# Fitting a minibinder to a Bet v I family protein

How do you grip a surface that switches from greasy to polar to charged within a few residues? This site mixes hydrophobic side chains with exposed backbone, a scattering of charges and several loops. A binder has to bury the nonpolar parts while making up for the water it strips from the polar ones.

The target is a Bet v I/Major latex protein domain-containing protein from Marchantiales, and the sequence may cover just one domain of it.

Target sequence: MPTLVHEVEMEVPAPTVWASLKDQNTIFPKIAPHVFTSIEDIEGPDGVPGSIRKVSFGSIAPGAFVKEKIVDFDMENFSVTAEEIEGGHLLQGFSKWVQKMQVVAVDDVKSKVVLTVEYEYSNQEILERTKGGMTTLFKAFEGYLRHSP

The binder has 69 residues and meets the site with two helices.

Starting design: MKTKAEFLDEMYEELKKRDAELFKEYQKKRKKAKEEGKSPKELKEIYYDYDDESFKTLAEKNEEILANN

This is the structural model for those sequences.
Amino acid sequence: MPTLVHEVEMEVPAPTVWASLKDQNTIFPKIAPHVFTSIEDIEGPDGVPGSIRKVSFGSIAPGAFVKEKIVDFDMENFSVTAEEIEGGHLLQGFSKWVQKMQVVAVDDVKSKVVLTVEYEYSNQEILERTKGGMTTLFKAFEGYLRHSP
Amino acid sequence: MKTKAEFLDEMYEELKKRDAELFKEYQKKRKKAKEEGKSPKELKEIYYDYDDESFKTLAEKNEEILANN
């Protein structure tokens, strides 16, 4: 089964990163508006297996969206797994795209975001650009989290 | 002194303005390439140049934020 693994280092403690991801629907469209116009919980509350969210893309894909179903959520290990069920990578030729995100402590002040994707379809260019976009997004999130008022 | 919410709103407005400029330039290049009969591969490269510039803009803004804190 094809699997992509990508890591982004964060100069932020793991519990802080994990706790702040609860606000991603508000934060991500503001720190990366070219990527996200909105992130909406359209069925059930965020963080509940079975719930669905809709991500509407910004200028990088005008009018496009992805619907993601939460298939696993682990508060103890700081992980969430989401399956794309409509739009997104499924419109780029993929027949499966299931993404697990886990925040892992490196030490008391540093963490990393580990992204694991199970996919079906072979497009190395899309895979590499997905990794690059994730790096830039989470480094921007790091910048936001480290900003003092 | 700015709150974190005010900082986020200012960051958003700056990023959105820059992206609008980059997207407009991209649209012009795409339109010209289509008029010249460029291949689907060439059109994809023009899109990827825009995509790269958009993420570069975000990375540069993040570096500015960290440098000022």

All structures and binding changes here are computed, not measured. Each step edits the best design so far, called the template.

## Step 1: Lys4Ile/Asp52Trp

In the binder's first helix, Lys4 hydrogen-bonds to the backbone of target Tyr144, Leu145 and His147. In its second, Asp52 forms a salt bridge with target Arg129. In the Lys4Ile/Asp52Trp variant, predicted recognition of the target is far poorer.

No reliable bound structure emerges. Both edits replace a charged contact with a hydrophobic side chain, and either could be responsible.

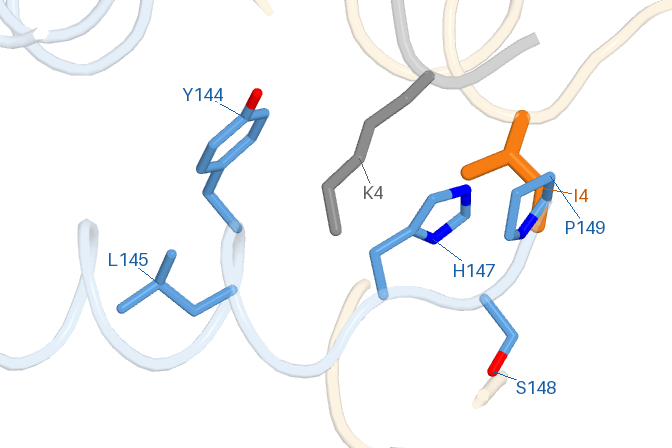
Lys4Ile, overlaid on the template's pose, with the old side chain in gray, the new one in orange and target residues including Tyr144, Leu145 and His147 in blue. Dashes in these pictures mark polar contacts in a single prediction; the discussion ignores those that don't recur across predictions.

## Step 2: Tyr50Leu

Binder Tyr50, in the second helix, lies against target Ser59 and Ile60 and hydrogen-bonds to the serine. The predicted affinity of Tyr50Leu, set against the template, comes out far behind.

The binder can no longer be placed with confidence. Leucine is hydrophobic, but it may lack the reach and flat face needed to cover this loop.

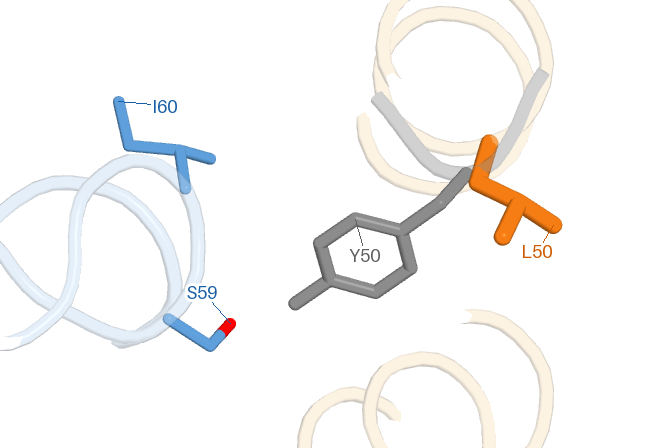
Tyr50Leu beside target Ser59 and Ile60.

## Step 3: Tyr12Leu

Tyr12, in the binder's first helix, rests on target Lys30 and Pro33. If we introduce Tyr12Leu, we can expect much looser binding.

The variant has no convincing docked arrangement. Aromatic rings sit well against proline and the carbon chain of lysine, and leucine probably cannot cover both.

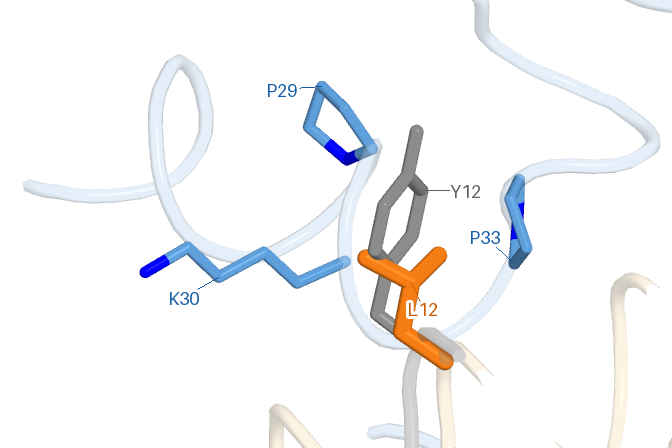
Tyr12Leu beside target Pro29, Lys30 and Pro33.

## Step 4: Phe7His/Phe23Met

In the binder's first helix, Phe7 touches target His147, while Phe23 covers target Ser59 and Pro62. Phe7His/Phe23Met is predicted to be strongly unfavorable for binding.

Met23 keeps both neighbors, but His7 finds no lasting partner. Nearby, binder Lys4 loses two backbone hydrogen bonds, although binder Tyr12 and Ile65 gain contacts. This suggests trouble around position 7, without clearing the methionine.

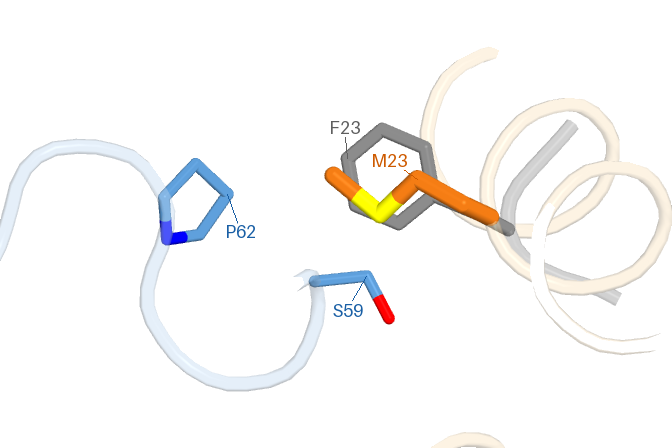
Phe23Met beside target Ser59 and Pro62.

## Step 5: Tyr50Phe

Tyr50Phe removes the binder hydroxyl that hydrogen-bonds to target Ser59 and keeps the ring. The predicted outcome for engagement of the target is an improvement, and this variant becomes the template.

Phe50 still lies against Ser59, so the hydrogen bond looks dispensable. Together with the leucine result, this suggests that the ring does the useful work, and that the hydroxyl may not repay the cost of leaving water.

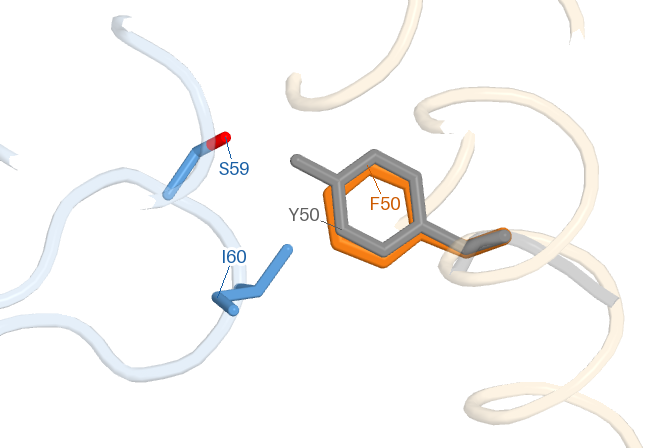
Tyr50Phe beside target Ser59 and Ile60.

## Step 6: Phe23Gln/Asn62Trp

Binder Phe23 covers target Ser59 and Pro62, and Asn62, late in the second helix, touches target Ala140. Carrying Phe23Gln/Asn62Trp, the modelled complex appears about as stable as the template, which stays in place.

Gln23 only grazes Ser59. Trp62 spreads across target Ile31, Ala140, Gly143 and Tyr144 and hydrogen-bonds to the Ile31 backbone, while binder Met11 loses contact with that isoleucine. Gains and losses may be cancelling.

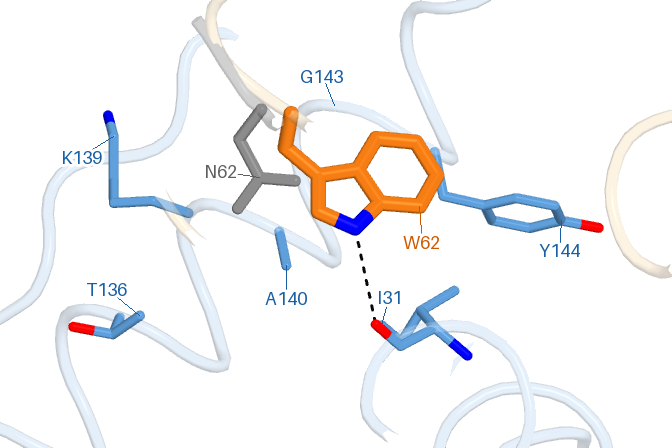
Asn62Trp among target residues including Ile31, Ala140, Gly143 and Tyr144.

## Step 7: Lys4Ala/Phe55Tyr

Binder Lys4 holds the target backbone around Leu145. Phe55, in the second helix, sits among target His34, Val35, Gly133 and Thr136. In the Lys4Ala/Phe55Tyr variant, computed recognition is much poorer.

No dependable complex is found. Alanine cannot make lysine's side-chain hydrogen bonds, and tyrosine adds a hydroxyl in close quarters, but this pair cannot separate those effects.

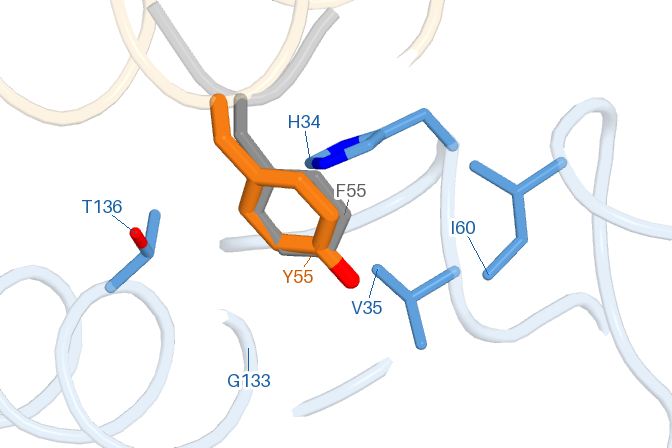
Phe55Tyr among target His34, Val35, Ile60, Gly133 and Thr136.

## Step 8: Met1Val/Leu8Val

At the binder's tip, Met1 touches target Pro149, while Leu8 in the first helix reaches target Ile27, Lys30 and Tyr144. The predicted affinity of Met1Val/Leu8Val falls far behind the template's.

The binder's placement becomes uncertain. Valine is shorter than leucine and less comfortable in a helix, which could matter at position 8, though Met1Val may contribute too.

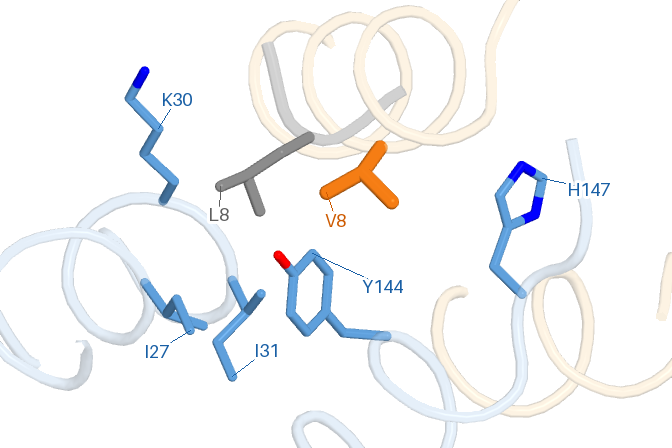
Leu8Val, overlaid on the template's pose, near target residues including Ile27, Lys30 and Tyr144.

## Step 9: Lys4Ala

This edit removes the binder amine that bonds to the backbone of target Tyr144, Leu145 and His147. If we introduce Lys4Ala alone, the prediction is much looser binding.

There is no trustworthy pose, and this edit alone could account for step 7. A target helix ends here, and the free carbonyls at such an end probably welcome a long, positively charged hydrogen-bond donor.

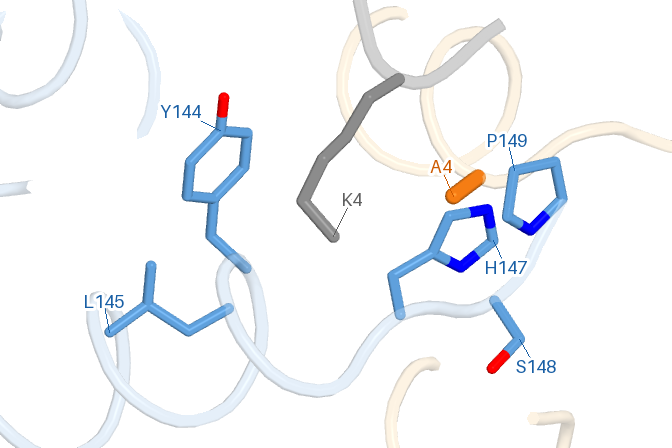
Lys4Ala, overlaid on the template's pose, near target residues including Tyr144, Leu145 and His147.

## Step 10: Phe50His

Binder Phe50 rests against target Ser59. Phe50His, which substitutes a smaller, more polar ring, is predicted to be highly unfavorable for binding.

The binder finds no clear seat. Aromatic character alone seems insufficient, and the position appears to prefer the six-carbon ring shared by phenylalanine and tyrosine.

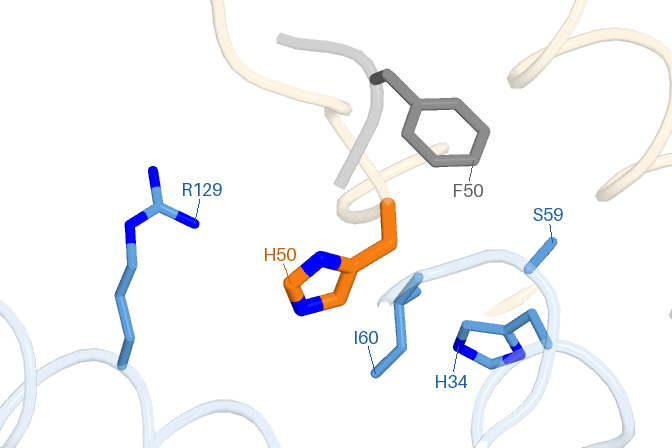
Phe50His, overlaid on the template's pose, near target His34, Ser59, Ile60 and Arg129.

## Step 11: Lys16Arg/Phe55Leu

Lys16, in the binder's first helix, touches target Pro33, and binder Phe55 spans from target His34 to Thr136. The computed outcome of Lys16Arg/Phe55Leu for engagement is a large loss.

Without a reliable structure, the cause stays open. Leucine may fit the ring's space poorly, or arginine's broader head may be awkward despite keeping the charge.

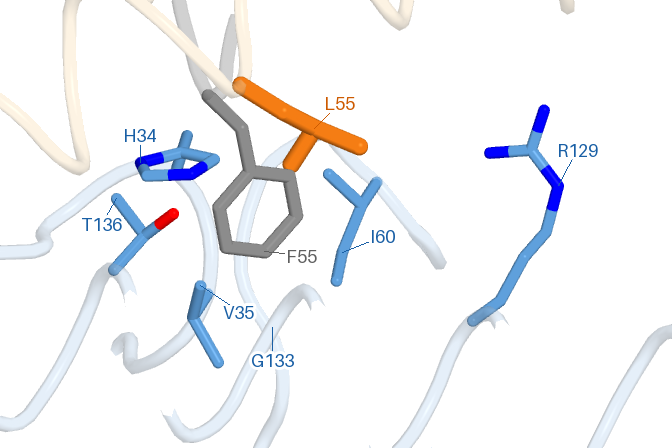
Phe55Leu, overlaid on the template's pose, near target residues including His34, Val35, Gly133 and Thr136.

## Step 12: Tyr47Leu/Asn69Gln

Tyr47, in the binder's second helix, hydrogen-bonds to the backbone of target Ile60. The binder's last residue, Asn69, touches target His147. Carrying Tyr47Leu/Asn69Gln, the modelled complex appears far less stable than the template.

New contacts cannot be read with confidence. Leucine has no hydroxyl to offer the backbone, a plausible cause that this pair does not isolate.

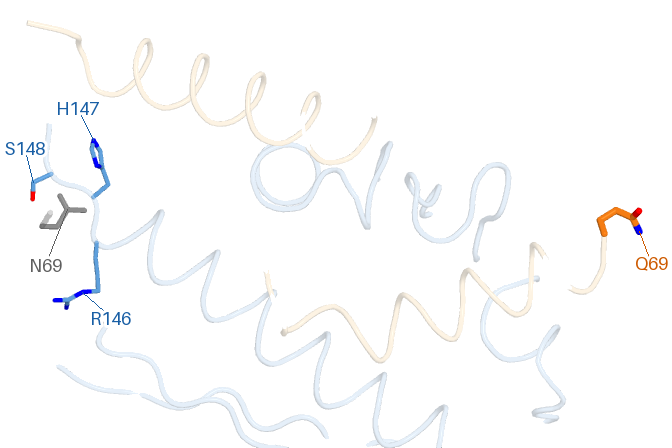
Asn69Gln, overlaid on the template's pose, near target Arg146, His147 and Ser148.

## Step 13: Lys4Tyr/Phe55Leu

Binder Lys4 caps the end of the target helix, and binder Phe55 nestles by target His34 and Val35. In the Lys4Tyr/Phe55Leu variant, predicted recognition is far poorer.

Again, no credible pose appears. Losing the lysine could be enough, as it is with alanine, so this says little about Leu55.

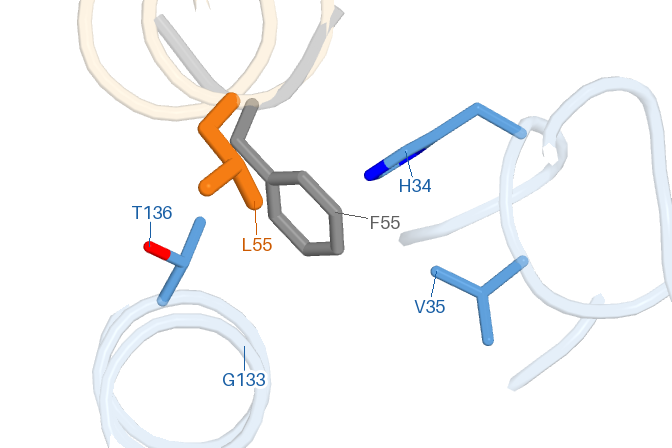
Phe55Leu among target His34, Val35, Gly133 and Thr136.

## Step 14: Lys4Arg/Asp51Glu

Binder Lys4 bonds to the target backbone, and Asp51, in the second helix, pairs with target Arg129. Both edits lengthen a side chain and keep its charge. The predicted affinity of Lys4Arg/Asp51Glu comes out ahead, making it the new template.

Arg4 lies on target Tyr144 and bonds to the backbone of Leu145 and His147. Glu51 keeps the salt bridge, and the backbone of binder Tyr48 gains a hydrogen bond to Arg129. Extra reach may ease these polar contacts, though neither edit can claim the credit alone.

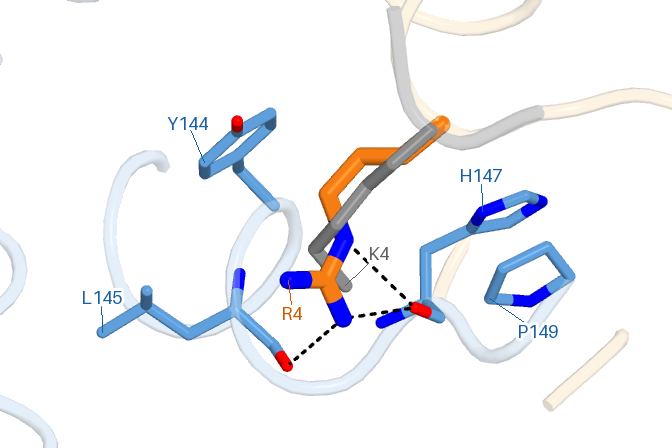
Lys4Arg beside target Tyr144, Leu145, His147 and Pro149.

## Step 15: Arg4Tyr/Phe55Tyr

Binder Arg4 bonds to target Leu145 and His147, while binder Phe55 contacts target His34, Val35, Gly133 and Thr136. If we introduce Arg4Tyr/Phe55Tyr, we can expect looser binding.

Tyr55 keeps the same neighbors, but Tyr4 merely brushes His147, and binder Leu8 shifts from target Lys30 and Tyr144 toward His147. The lost backbone bonds are the likelier cause, although Tyr55 may also carry a cost.

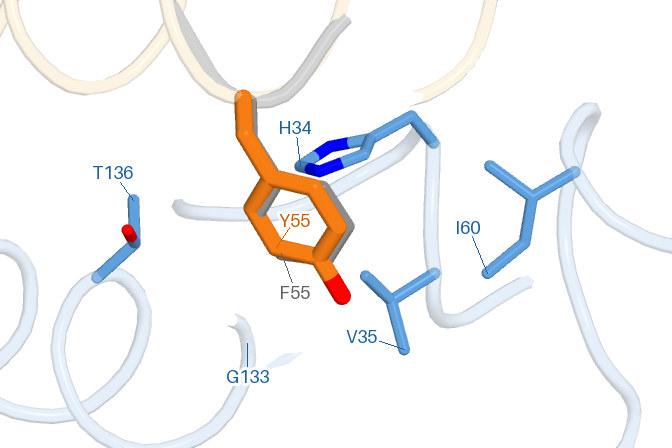
Phe55Tyr among target His34, Val35, Ile60, Gly133 and Thr136.

## Step 16: Arg4Lys/Phe55Asn

Here binder Arg4, at the target helix's end, returns to lysine, and binder Phe55, between target His34 and Thr136, becomes a small amide. Arg4Lys/Phe55Asn is predicted to be roughly neutral for binding, so the template stands.

Lys4 resumes its earlier backbone bonds. Asn55 hydrogen-bonds to His34 and touches Thr136. That bond, which leucine's side chain cannot make, may compensate for the missing ring.

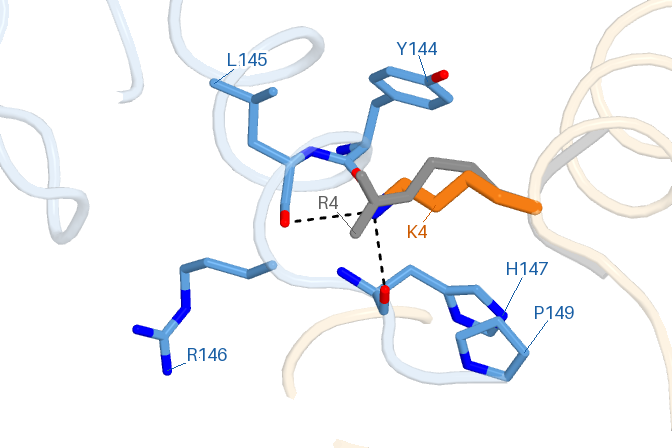
Arg4Lys beside target Tyr144, Leu145, Arg146, His147 and Pro149.

## Step 17: Asn62Thr/Asn69Gln

In this template, binder Asn62 touches target Ala140 and bonds to the backbone of Lys139 and Gly143. Binder Asn69 only skims target Arg146 and Ser148. The predicted outcome of Asn62Thr/Asn69Gln for engagement is an improvement, and both edits join the template.

Thr62 rests on Lys139 and Ala140 without those hydrogen bonds, and Gln69 settles against Arg146. Binder Met1 and Arg4 gain packing with target His147, and Arg4 adds a backbone-to-backbone bond with Ser148. The pair may seat the binder better around the target's tail.

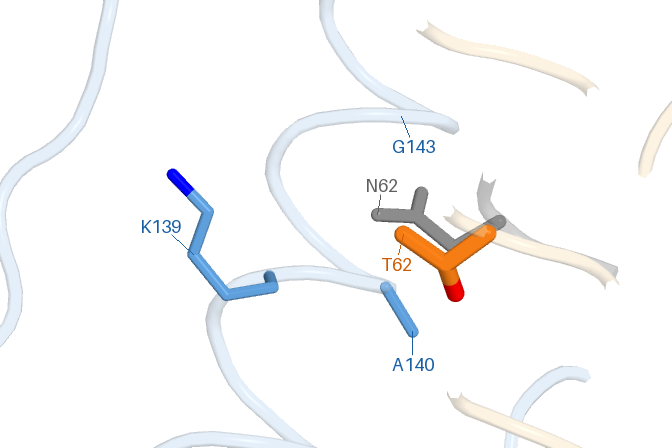
Asn62Thr beside target Lys139, Ala140 and Gly143.

## Step 18: Phe23Met/Phe50Ser

Binder Phe23 and Phe50 both touch target Ser59, and reach target Pro62 and Ile60 respectively. Carrying Phe23Met/Phe50Ser, the modelled complex appears much less stable than the template.

No well-defined pose remains. Serine's tiny polar side chain is a likely cause, given how position 50 responds to leucine and histidine, but Met23 may share the blame.

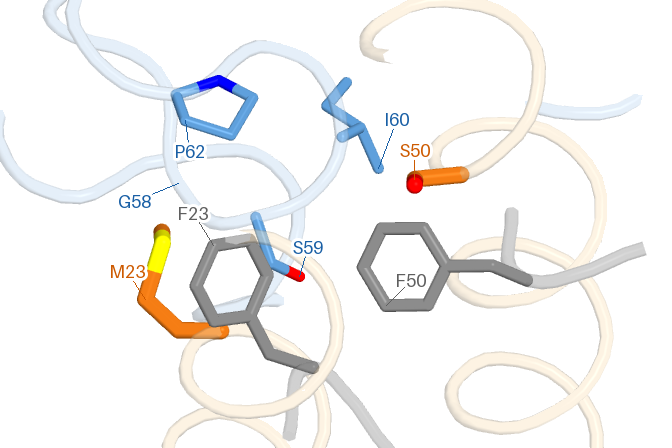
Phe23Met/Phe50Ser beside target Gly58, Ser59, Ile60 and Pro62.

## The best design: Lys4Arg/Tyr50Phe/Asp51Glu/Asn62Thr/Asn69Gln

The best design carries the edits from steps 5, 14 and 17. It is predicted to bind far better than the starting design, with a confidently modelled interface.

Final sequence: MKTRAEFLDEMYEELKKRDAELFKEYQKKRKKAKEEGKSPKELKEIYYDFEDESFKTLAEKTEEILANQ

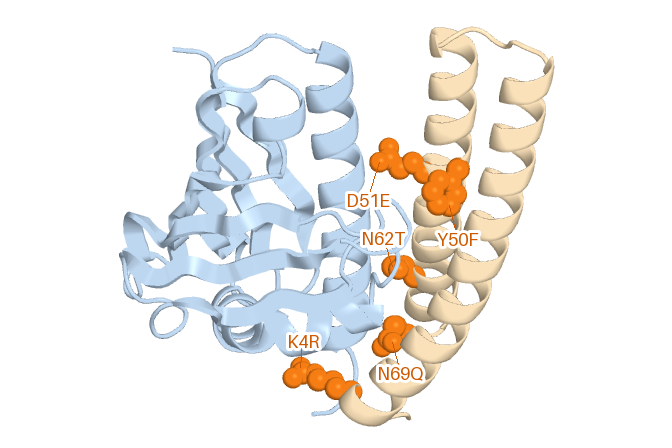
The whole final complex, with the target in pale blue, the binder in pale orange and the side chains that differ from the start as orange spheres.

## What this target wants

The predictions favor a long, positive hydrogen-bond donor, arginine or lysine, at binder position 4, facing the target backbone around Leu145 and His147. They also favor phenylalanine at position 50 against the target's Ser59 loop, and tyrosine over leucine at position 12 against target Lys30 and Pro33. Single edits support the importance of all three positions.

The other preferences rest on paired edits and modelled contacts. Acidic binder residues at 51 and 52 meet target Arg129, while Thr62 and Gln69 together suit the target's last helix. Binder Phe7, Leu8, Phe23 and Tyr47 are sensible to keep, though glutamine at 23 is tolerated alongside Trp62. At position 55, phenylalanine fills the space by target His34, and a hydrogen-bonding asparagine appears workable too.

The clearest things to avoid are removing the positive donor at position 4 and replacing the six-carbon rings at 12 and 50 with smaller side chains. Every predicted gain comes from modest edits that preserve charge and ring shape while adjusting reach or polarity.